The target is the ABC-type transport auxiliary lipoprotein component domain-containing protein from a Campylobacterota bacterium.

Target sequence: MKRVTIPYKKMIIGLMILALSGCVASTQYFMLTSPTAVKKHYTKNLPVIGIEKISLPKYMLRGEVATQLSPTQIYYSSLDEWVEDMEDSLTQQLIVMIQKSFNHPNVYAYPWGLSKQAGIKIKISINKFISYGDFVYLDATWKINDLSKGKEYSRLFSTKAPSGKDTASVVAGMNVVFGKMSATLIQDLNSKF

Starting minibinder, 63 residues: SDDDDEDADFFYVAALTAEGEIMQRVKAKTLEKARLLKRLYEIYIEEDPDLADYVEIVPVYLN

A model of the two together, with the target as the first chain:
């Protein structure tokens, strides 16, 4: 009487293939889009502007895209990742928007060289930047300091945009709320300085 | 047509100025998701016309 046996090595290979198939989901990479244009232009003559790196909440400092599930729970997607360092990319995006809005190339990220002394220094803290329910929320504060005049302006800013549940819709809402924040800061530069 | 768009590897949903400059762009994996994102951006533009002038779905083909 012959036993029907499956070779141990072929059974292990079959199990490894099943495990790989069960784990084969491709990661999607996301970024926020820096605009190639701005719709509002200002003629204000501004000095050299230095921008400190934008401070983000800790859940934005990981690679995974975060969504809020409840008042006390945040979910990190293992399949949806930021392609760039978000503090650096958002700081650079704001720099470009200021440059284009004022036709003013002298906007630099901190730290900058000593030969480029800033006349205006900007510090931005984003305290909320996350999807929750049907919206993406952004809460931020900023301080704009004209170092030559000793003039300082501070703002508390909050906004939201409707969003879907999928990551692409979340990213769309994040683009919109960051764009609104940036536009409001640029308006402060124009009207307060 | 829709058949040509279904052959795409993925889609961009782009919010554009009248001059065709990209204000914002988001990747969508399927045409169905791209259409939902287009409607979402149309809502954004209606609420804030400074965001962009129109929205376009751009199919992308890879080798």
């Amino acid at each position: 009487m012959k036993r029907v046996t499956i070779p141990y090595k072929k059974m292990i290979i079959g199990l490894m293939i099943l495990a790989l198939s069960g784990c084969v989901a491709s990661t999607q990479y996301f970024m926020l889009t820096s605009p190639t244009a701005v719709k509002k232009h200002y003629t204000k003559n501004l000095p050299v502007i230095g921008i400190e790196k934008i401070s983000l909440p800790k859940y934005m400092l990981r690679g995974e895209v975060a969504t809020q599930l409840s008042p006390t729970q945040i979910y990190y997607s293992s399949l949806d990742e930021w392609v760039e360092d978000m503090e650096d990319s958002l700081t650079q995006q704001l720099i470009v928007m200021i440059q284009k809005s004022f036709n003013h190339p002298n906007v630099y990220a901190y730290p900058w060289g000593l030969s480029k002394q800033a006349g205006i220094k900007i510090k931005i803290s984003i305290n909320k930047f996350i999807s929750y329910g049907d919206f993406v929320y952004l809460d931020a504060t900023w301080k704009i300091n004209d170092l030559s005049k000793g003039k300082e302006y501070s703002r508390l800013f909050s906004t939201k945009a409707p969003s879907g549940k999928d990551t692409a819709s979340v990213v769309a809402g994040m683009n919109v709320v960051f764009g609104k924040m940036s536009a409001t800061l640029i308006q402060d530069l124009n009207s307060k300085f | 047509s829709d058949d040509d768009d279904e052959d795409a590897d993925f889609f961009y949903v782009a919010a554009l100025t009248a001059e065709g400059e990209i204000m914002q762009r988001v990747k969508a994996k399927t045409l169905e998701k791209a259409r939902l994102l287009k409607r979402l951006y149309e809502i954004y533009i209606e609420e804030d016309p400074d965001l962009a002038d129109y929205v376009e779905i751009v199919p992308v083909y890879l080798n």

Every structure and outcome here is a computed prediction, and none has been confirmed by experiment.

Q: What's the likely effect of Met23→Tyr on the starting binder?

A: Likely a large loss in binding. Met23, on the binder's second strand, lies against target Ala37. Tyrosine meets target Pro35 instead, and new contacts from binder Thr17 and Leu40 do not compensate. Perhaps a flexible chain fits here better than a rigid ring. The starting design remains the template, the best design so far, on which each trial builds.

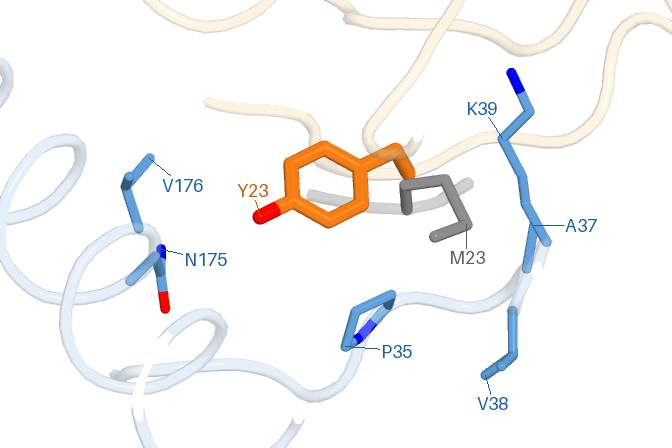
Met23→Tyr, with the old side chain gray, the new one orange, and target residues including Pro35 and Ala37 blue. Dashes in these pictures mark polar contacts in a single prediction; only those that persist from model to model count as bonds in the text.

Q: Can you tell me if Lys33→His compromises predicted binding?

A: It doesn't; it is predicted to strengthen it. Lys33, in the binder's first helix, has no consistent partner, whereas histidine rests against target Asp166 and hydrogen-bonds to it. The shorter, stiffer side chain may hold its donor more steadily beside the carboxylate. His33 enters the template.

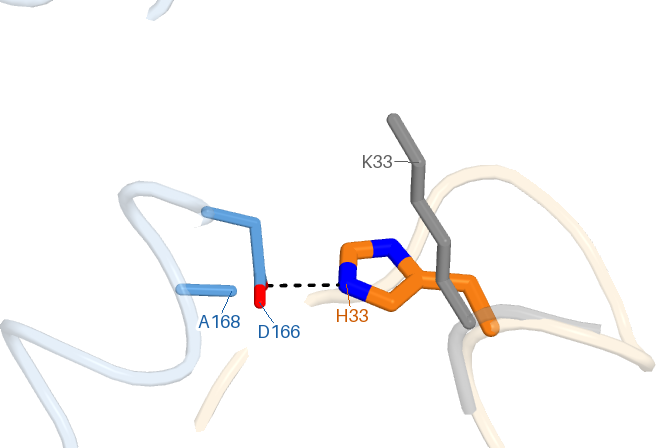
Lys33→His with target Asp166 and Ala168.

Q: Weaker or stronger: the binder with Glu21→Trp/Tyr44→His?

A: Much weaker, by prediction. In the template, loop residue Glu21 touches target Ala37, while Tyr44 on the first helix covers target Pro162, Ala172 and Val176 and hydrogen-bonds to the Pro162 backbone. The variant cannot be placed reliably on the target. Histidine may be too short to replace the tyrosine, but either substitution could be responsible. Neither is kept.

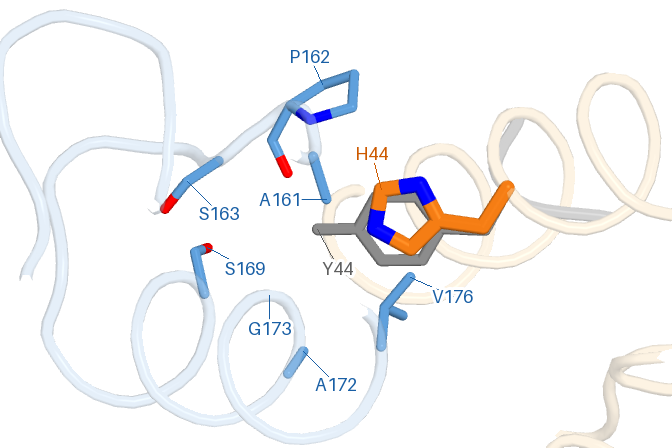
Tyr44→His with target residues including Pro162, Ala172 and Val176.

Q: What's the likely effect of Lys27→Gln/Leu37→Ala?

A: Likely a gain in binding. Position 27, on the binder's second strand, only grazes the target before and after. In the helix, alanine gives up leucine's contacts with target Ala168 and Ser169. Elsewhere, binder Arg25 gains a backbone hydrogen bond to target Asn175, and binder Val26 and Leu40 reach target Val171 and Ser163, respectively, although binder His33 loses its hydrogen bond. Removing bulk may let the surfaces settle together, but the two substitutions cannot be separated. Both enter the template.

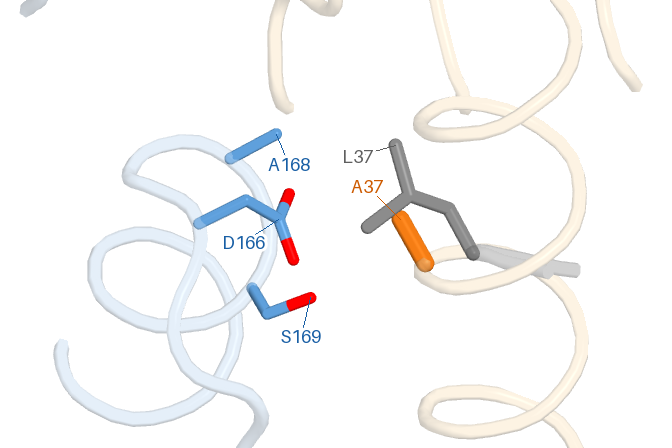
Leu37→Ala with target Asp166, Ala168 and Ser169.

Q: Does Leu40→Phe compromise predicted binding?

A: No, predicted binding is about the same. The binder's helical Leu40 sits against target Ser163 and Ser169. Phenylalanine keeps both and adds target Pro162 and Gly164. There seems to be room for a ring, but the extra contact brings no clear benefit, so the template keeps leucine.

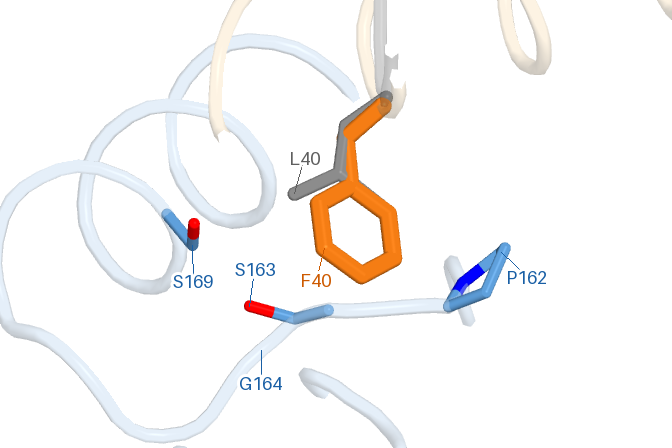
Leu40→Phe with target Pro162, Ser163, Gly164 and Ser169.

Q: Weaker or stronger: the binder with Ile22→Thr/Tyr41→Phe?

A: Predicted to be far weaker. Binder loop position 22 keeps its backbone hydrogen bonds to target Thr36. On the helix, Phe41 still touches target Ala172 but lacks the hydroxyl with which Tyr41 bonds to target Asn175. That lost bond is a plausible cause, though the threonine may contribute. The template stands.

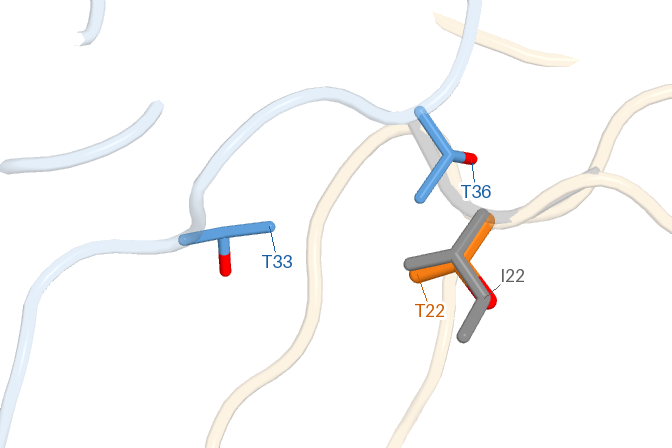
Ile22→Thr with target Thr33 and Thr36.

Q: What's the likely effect of Leu40→Lys/Glu47→Pro?

A: Likely a large loss in binding, with the binder docked differently. Its residue 40 leaves target Ser163 and Ser169 for the region around target Met31, forming a salt bridge with target Glu84. Its residue 47, once near target Lys180, now skims target Lys100. Either a charge at a packing position or a proline in the helix could upset the original arrangement. Both are discarded.

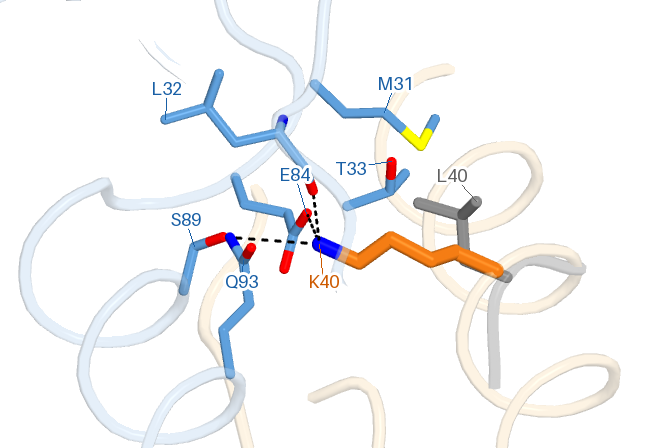
Leu40→Lys, with the old binder laid onto the new pose, near target Met31, Leu32, Thr33, Glu84 and Ser89.

Q: Can you tell me if Leu40→Val/Asp53→Trp compromises predicted binding?

A: Yes, predicted binding is severely compromised. On the binder's third strand, tryptophan still touches target Lys39 but cannot keep aspartate's salt bridge to it. Valine retains leucine's partners and adds target Ala172, yet nearby binder Tyr41 and Tyr44 lose their hydrogen bonds. Added packing apparently fails to replace these polar links, though neither substitution is tested alone. The template is unchanged.

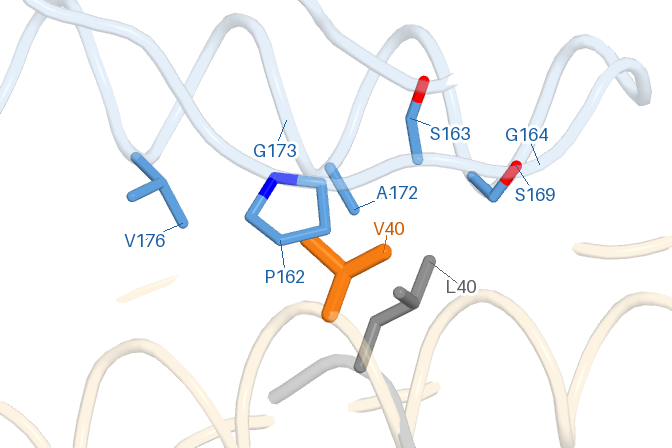
Leu40→Val with target residues including Ser163, Ser169 and Ala172.

Q: Weaker or stronger: the binder with Leu36→Phe/Tyr44→Gln?

A: Far weaker, as modelled. Both lie on the binder's first helix. Phe36 settles against target Gly164 and Ser169, where leucine made little contact. Gln44 hydrogen-bonds to target Lys180 but loses tyrosine's contact with target Ala172 and its bond to the Pro162 backbone. Binder Tyr41 also loses its bond to target Asn175. The aromatic ring and hydroxyl at 44 may be hard to replace, although Phe36 could share the blame. Neither is kept.

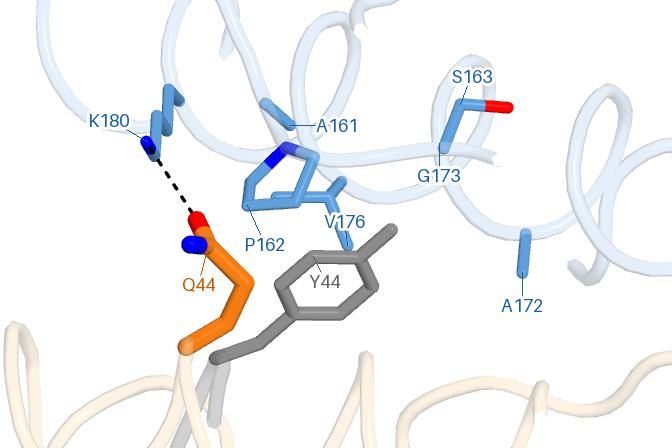
Tyr44→Gln with target residues including Pro162, Ala172 and Lys180.

Q: What's the likely effect of Tyr41→Lys?

A: Likely a large loss in binding. The binder's helical Tyr41 both leans on target Ala172 and bonds to target Asn175. With lysine, no dependable complex emerges, so its contacts are unknown. A flexible, charged chain presumably suits this largely nonpolar patch poorly. Tyrosine stays.

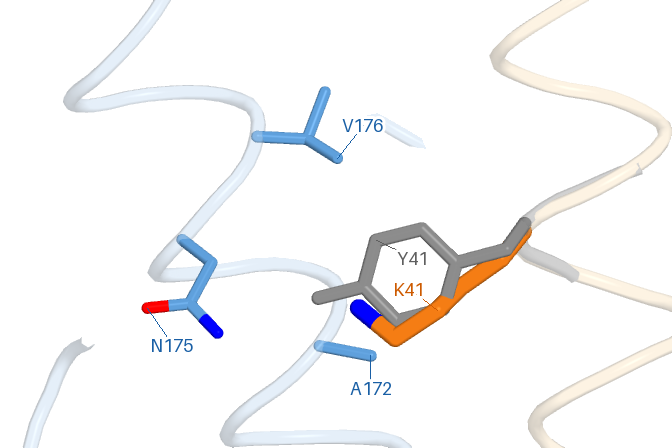
Tyr41→Lys, laid onto the earlier design's pose, with target Ala172, Asn175 and Val176.

Q: Does Ala14→Asp compromise predicted binding?

A: No, binding is expected to remain intact. Neither residue at this position on the binder's first strand makes lasting contact with the target, which probably explains why the added charge matters so little. The template keeps alanine.

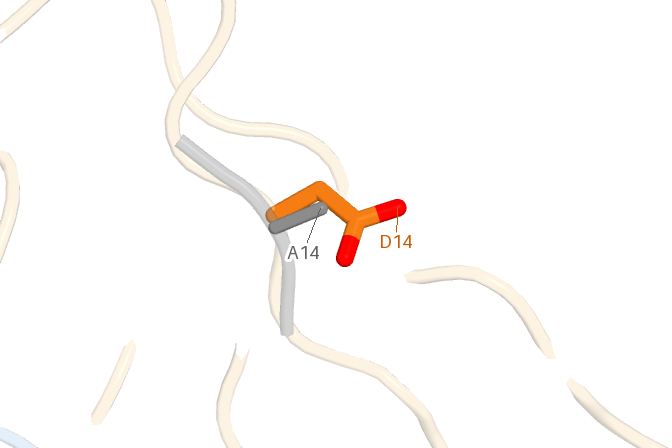
Ala14→Asp, with no target residue close enough to be drawn.

Q: Weaker or stronger: the binder with Met23→Asn?

A: Weaker, by prediction. In the current template, Met23 stretches along target Ala37, Val38 and Lys39. Asparagine trades that packing for a hydrogen bond to the Ala37 backbone. Together with the tyrosine trial, this suggests that the strand position prefers a pliable, nonpolar side chain. Methionine stays.

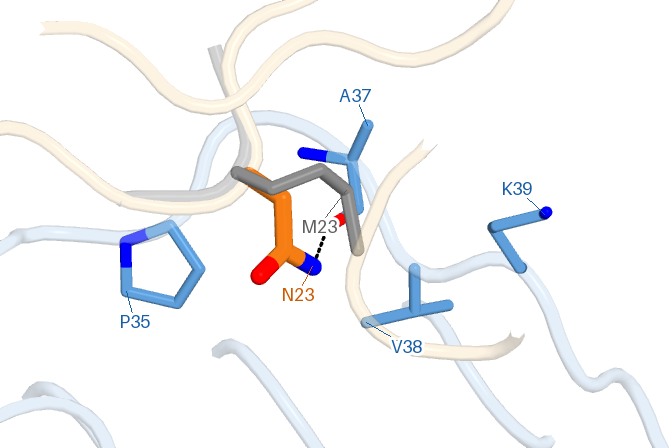
Met23→Asn with target Pro35, Ala37, Val38 and Lys39.

Q: What's the likely effect of Ser1→Gly/Thr17→Asp?

A: Likely no real change. Both are binder loop positions, and residue 1 has no regular target partner in either form. Thr17 only brushes target Lys39, and aspartate brushes it and target Ala37 without forming a salt bridge. Merely bringing opposite charges near each other seems insufficient. The template stands.

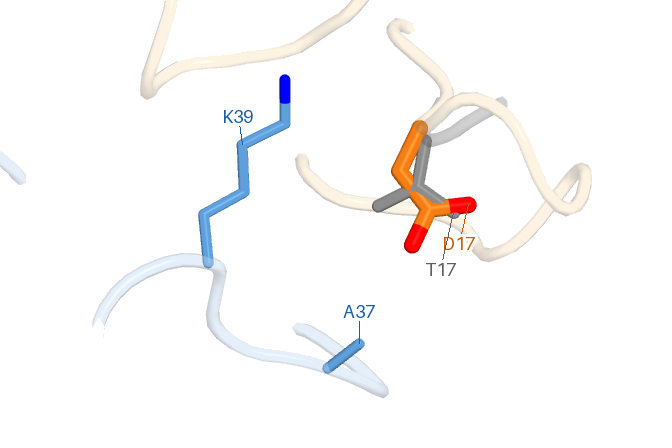
Thr17→Asp with target Ala37 and Lys39.

Q: Can you tell me if Glu21→Phe/Ile22→Met compromises predicted binding?

A: No, computed binding is about the same. In this binder loop, Phe21 touches target Ala37 as glutamate does. Met22 adds contact with target Thr33 and preserves the hydrogen bonds to target Thr36. Those bonds use the binder's backbone, which may explain the tolerance for these side chains. Neither substitution is carried forward.

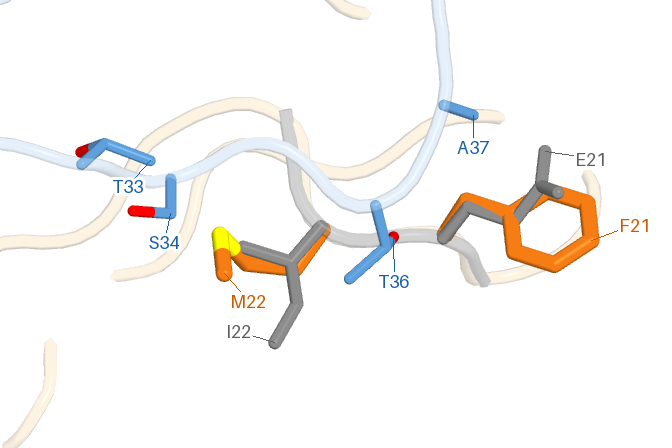
Glu21→Phe/Ile22→Met with target Thr33, Ser34, Thr36 and Ala37.

Q: Weaker or stronger: the binder with Ala52→Tyr?

A: Predicted to be weaker. Ala52, in a binder loop, scarcely reaches target Lys39. Tyrosine lies against target Val176, while binder Gln24 loses its own contact with that residue. The ring may displace a useful interaction, but other contacts are gained, so the cause is unclear. Alanine stays.

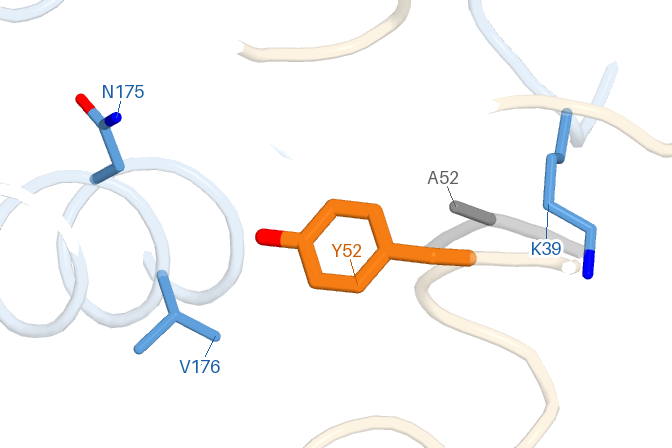
Ala52→Tyr with target Lys39, Asn175 and Val176.

The best design overall carries Lys27→Gln/Lys33→His/Leu37→Ala. It is predicted to bind far better than the starting design, and its interface is modelled with confidence.

Final sequence: SDDDDEDADFFYVAALTAEGEIMQRVQAKTLEHARLAKRLYEIYIEEDPDLADYVEIVPVYLN

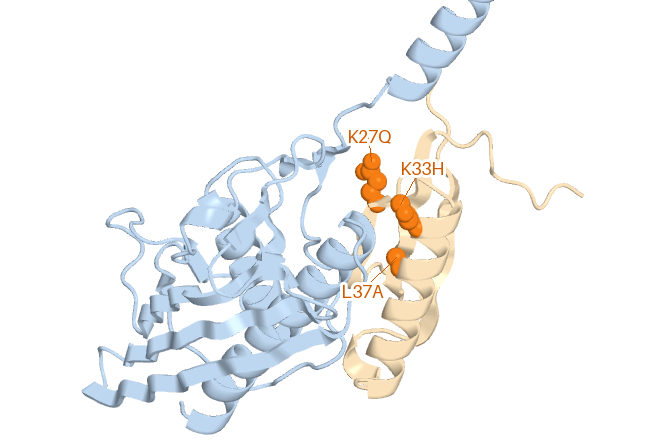
The whole final complex, with the target pale blue, the binder pale orange, and the side chains that differ from the start as orange spheres.

So what does this target want from a binder? The predictions favor tyrosines at binder positions 41 and 44, whose rings cover the patch around target Ala172 while hydrogen bonds reach target Asn175 and the Pro162 backbone. On the same helix they favor histidine at 33, beside target Asp166, and a sizeable nonpolar residue, leucine or phenylalanine, at 40. A small Ala37 is favored together with Gln27, though their separate contributions are unknown.

Along the target's loop from Thr33 to Lys40, the favored design uses backbone hydrogen bonds from binder positions 22, 25 and 49, along with a flexible, nonpolar Met23. Binder Asp50 and Asp53 pair with target Lys40 and Lys39, respectively.

The predictions disfavor tyrosine or asparagine at binder position 23, lysine at 41 and tyrosine at 52. Paired substitutions also caution, less directly, against removing the Tyr41 hydroxyl, replacing Tyr44 or Asp53, charging position 40, or putting proline in the helix.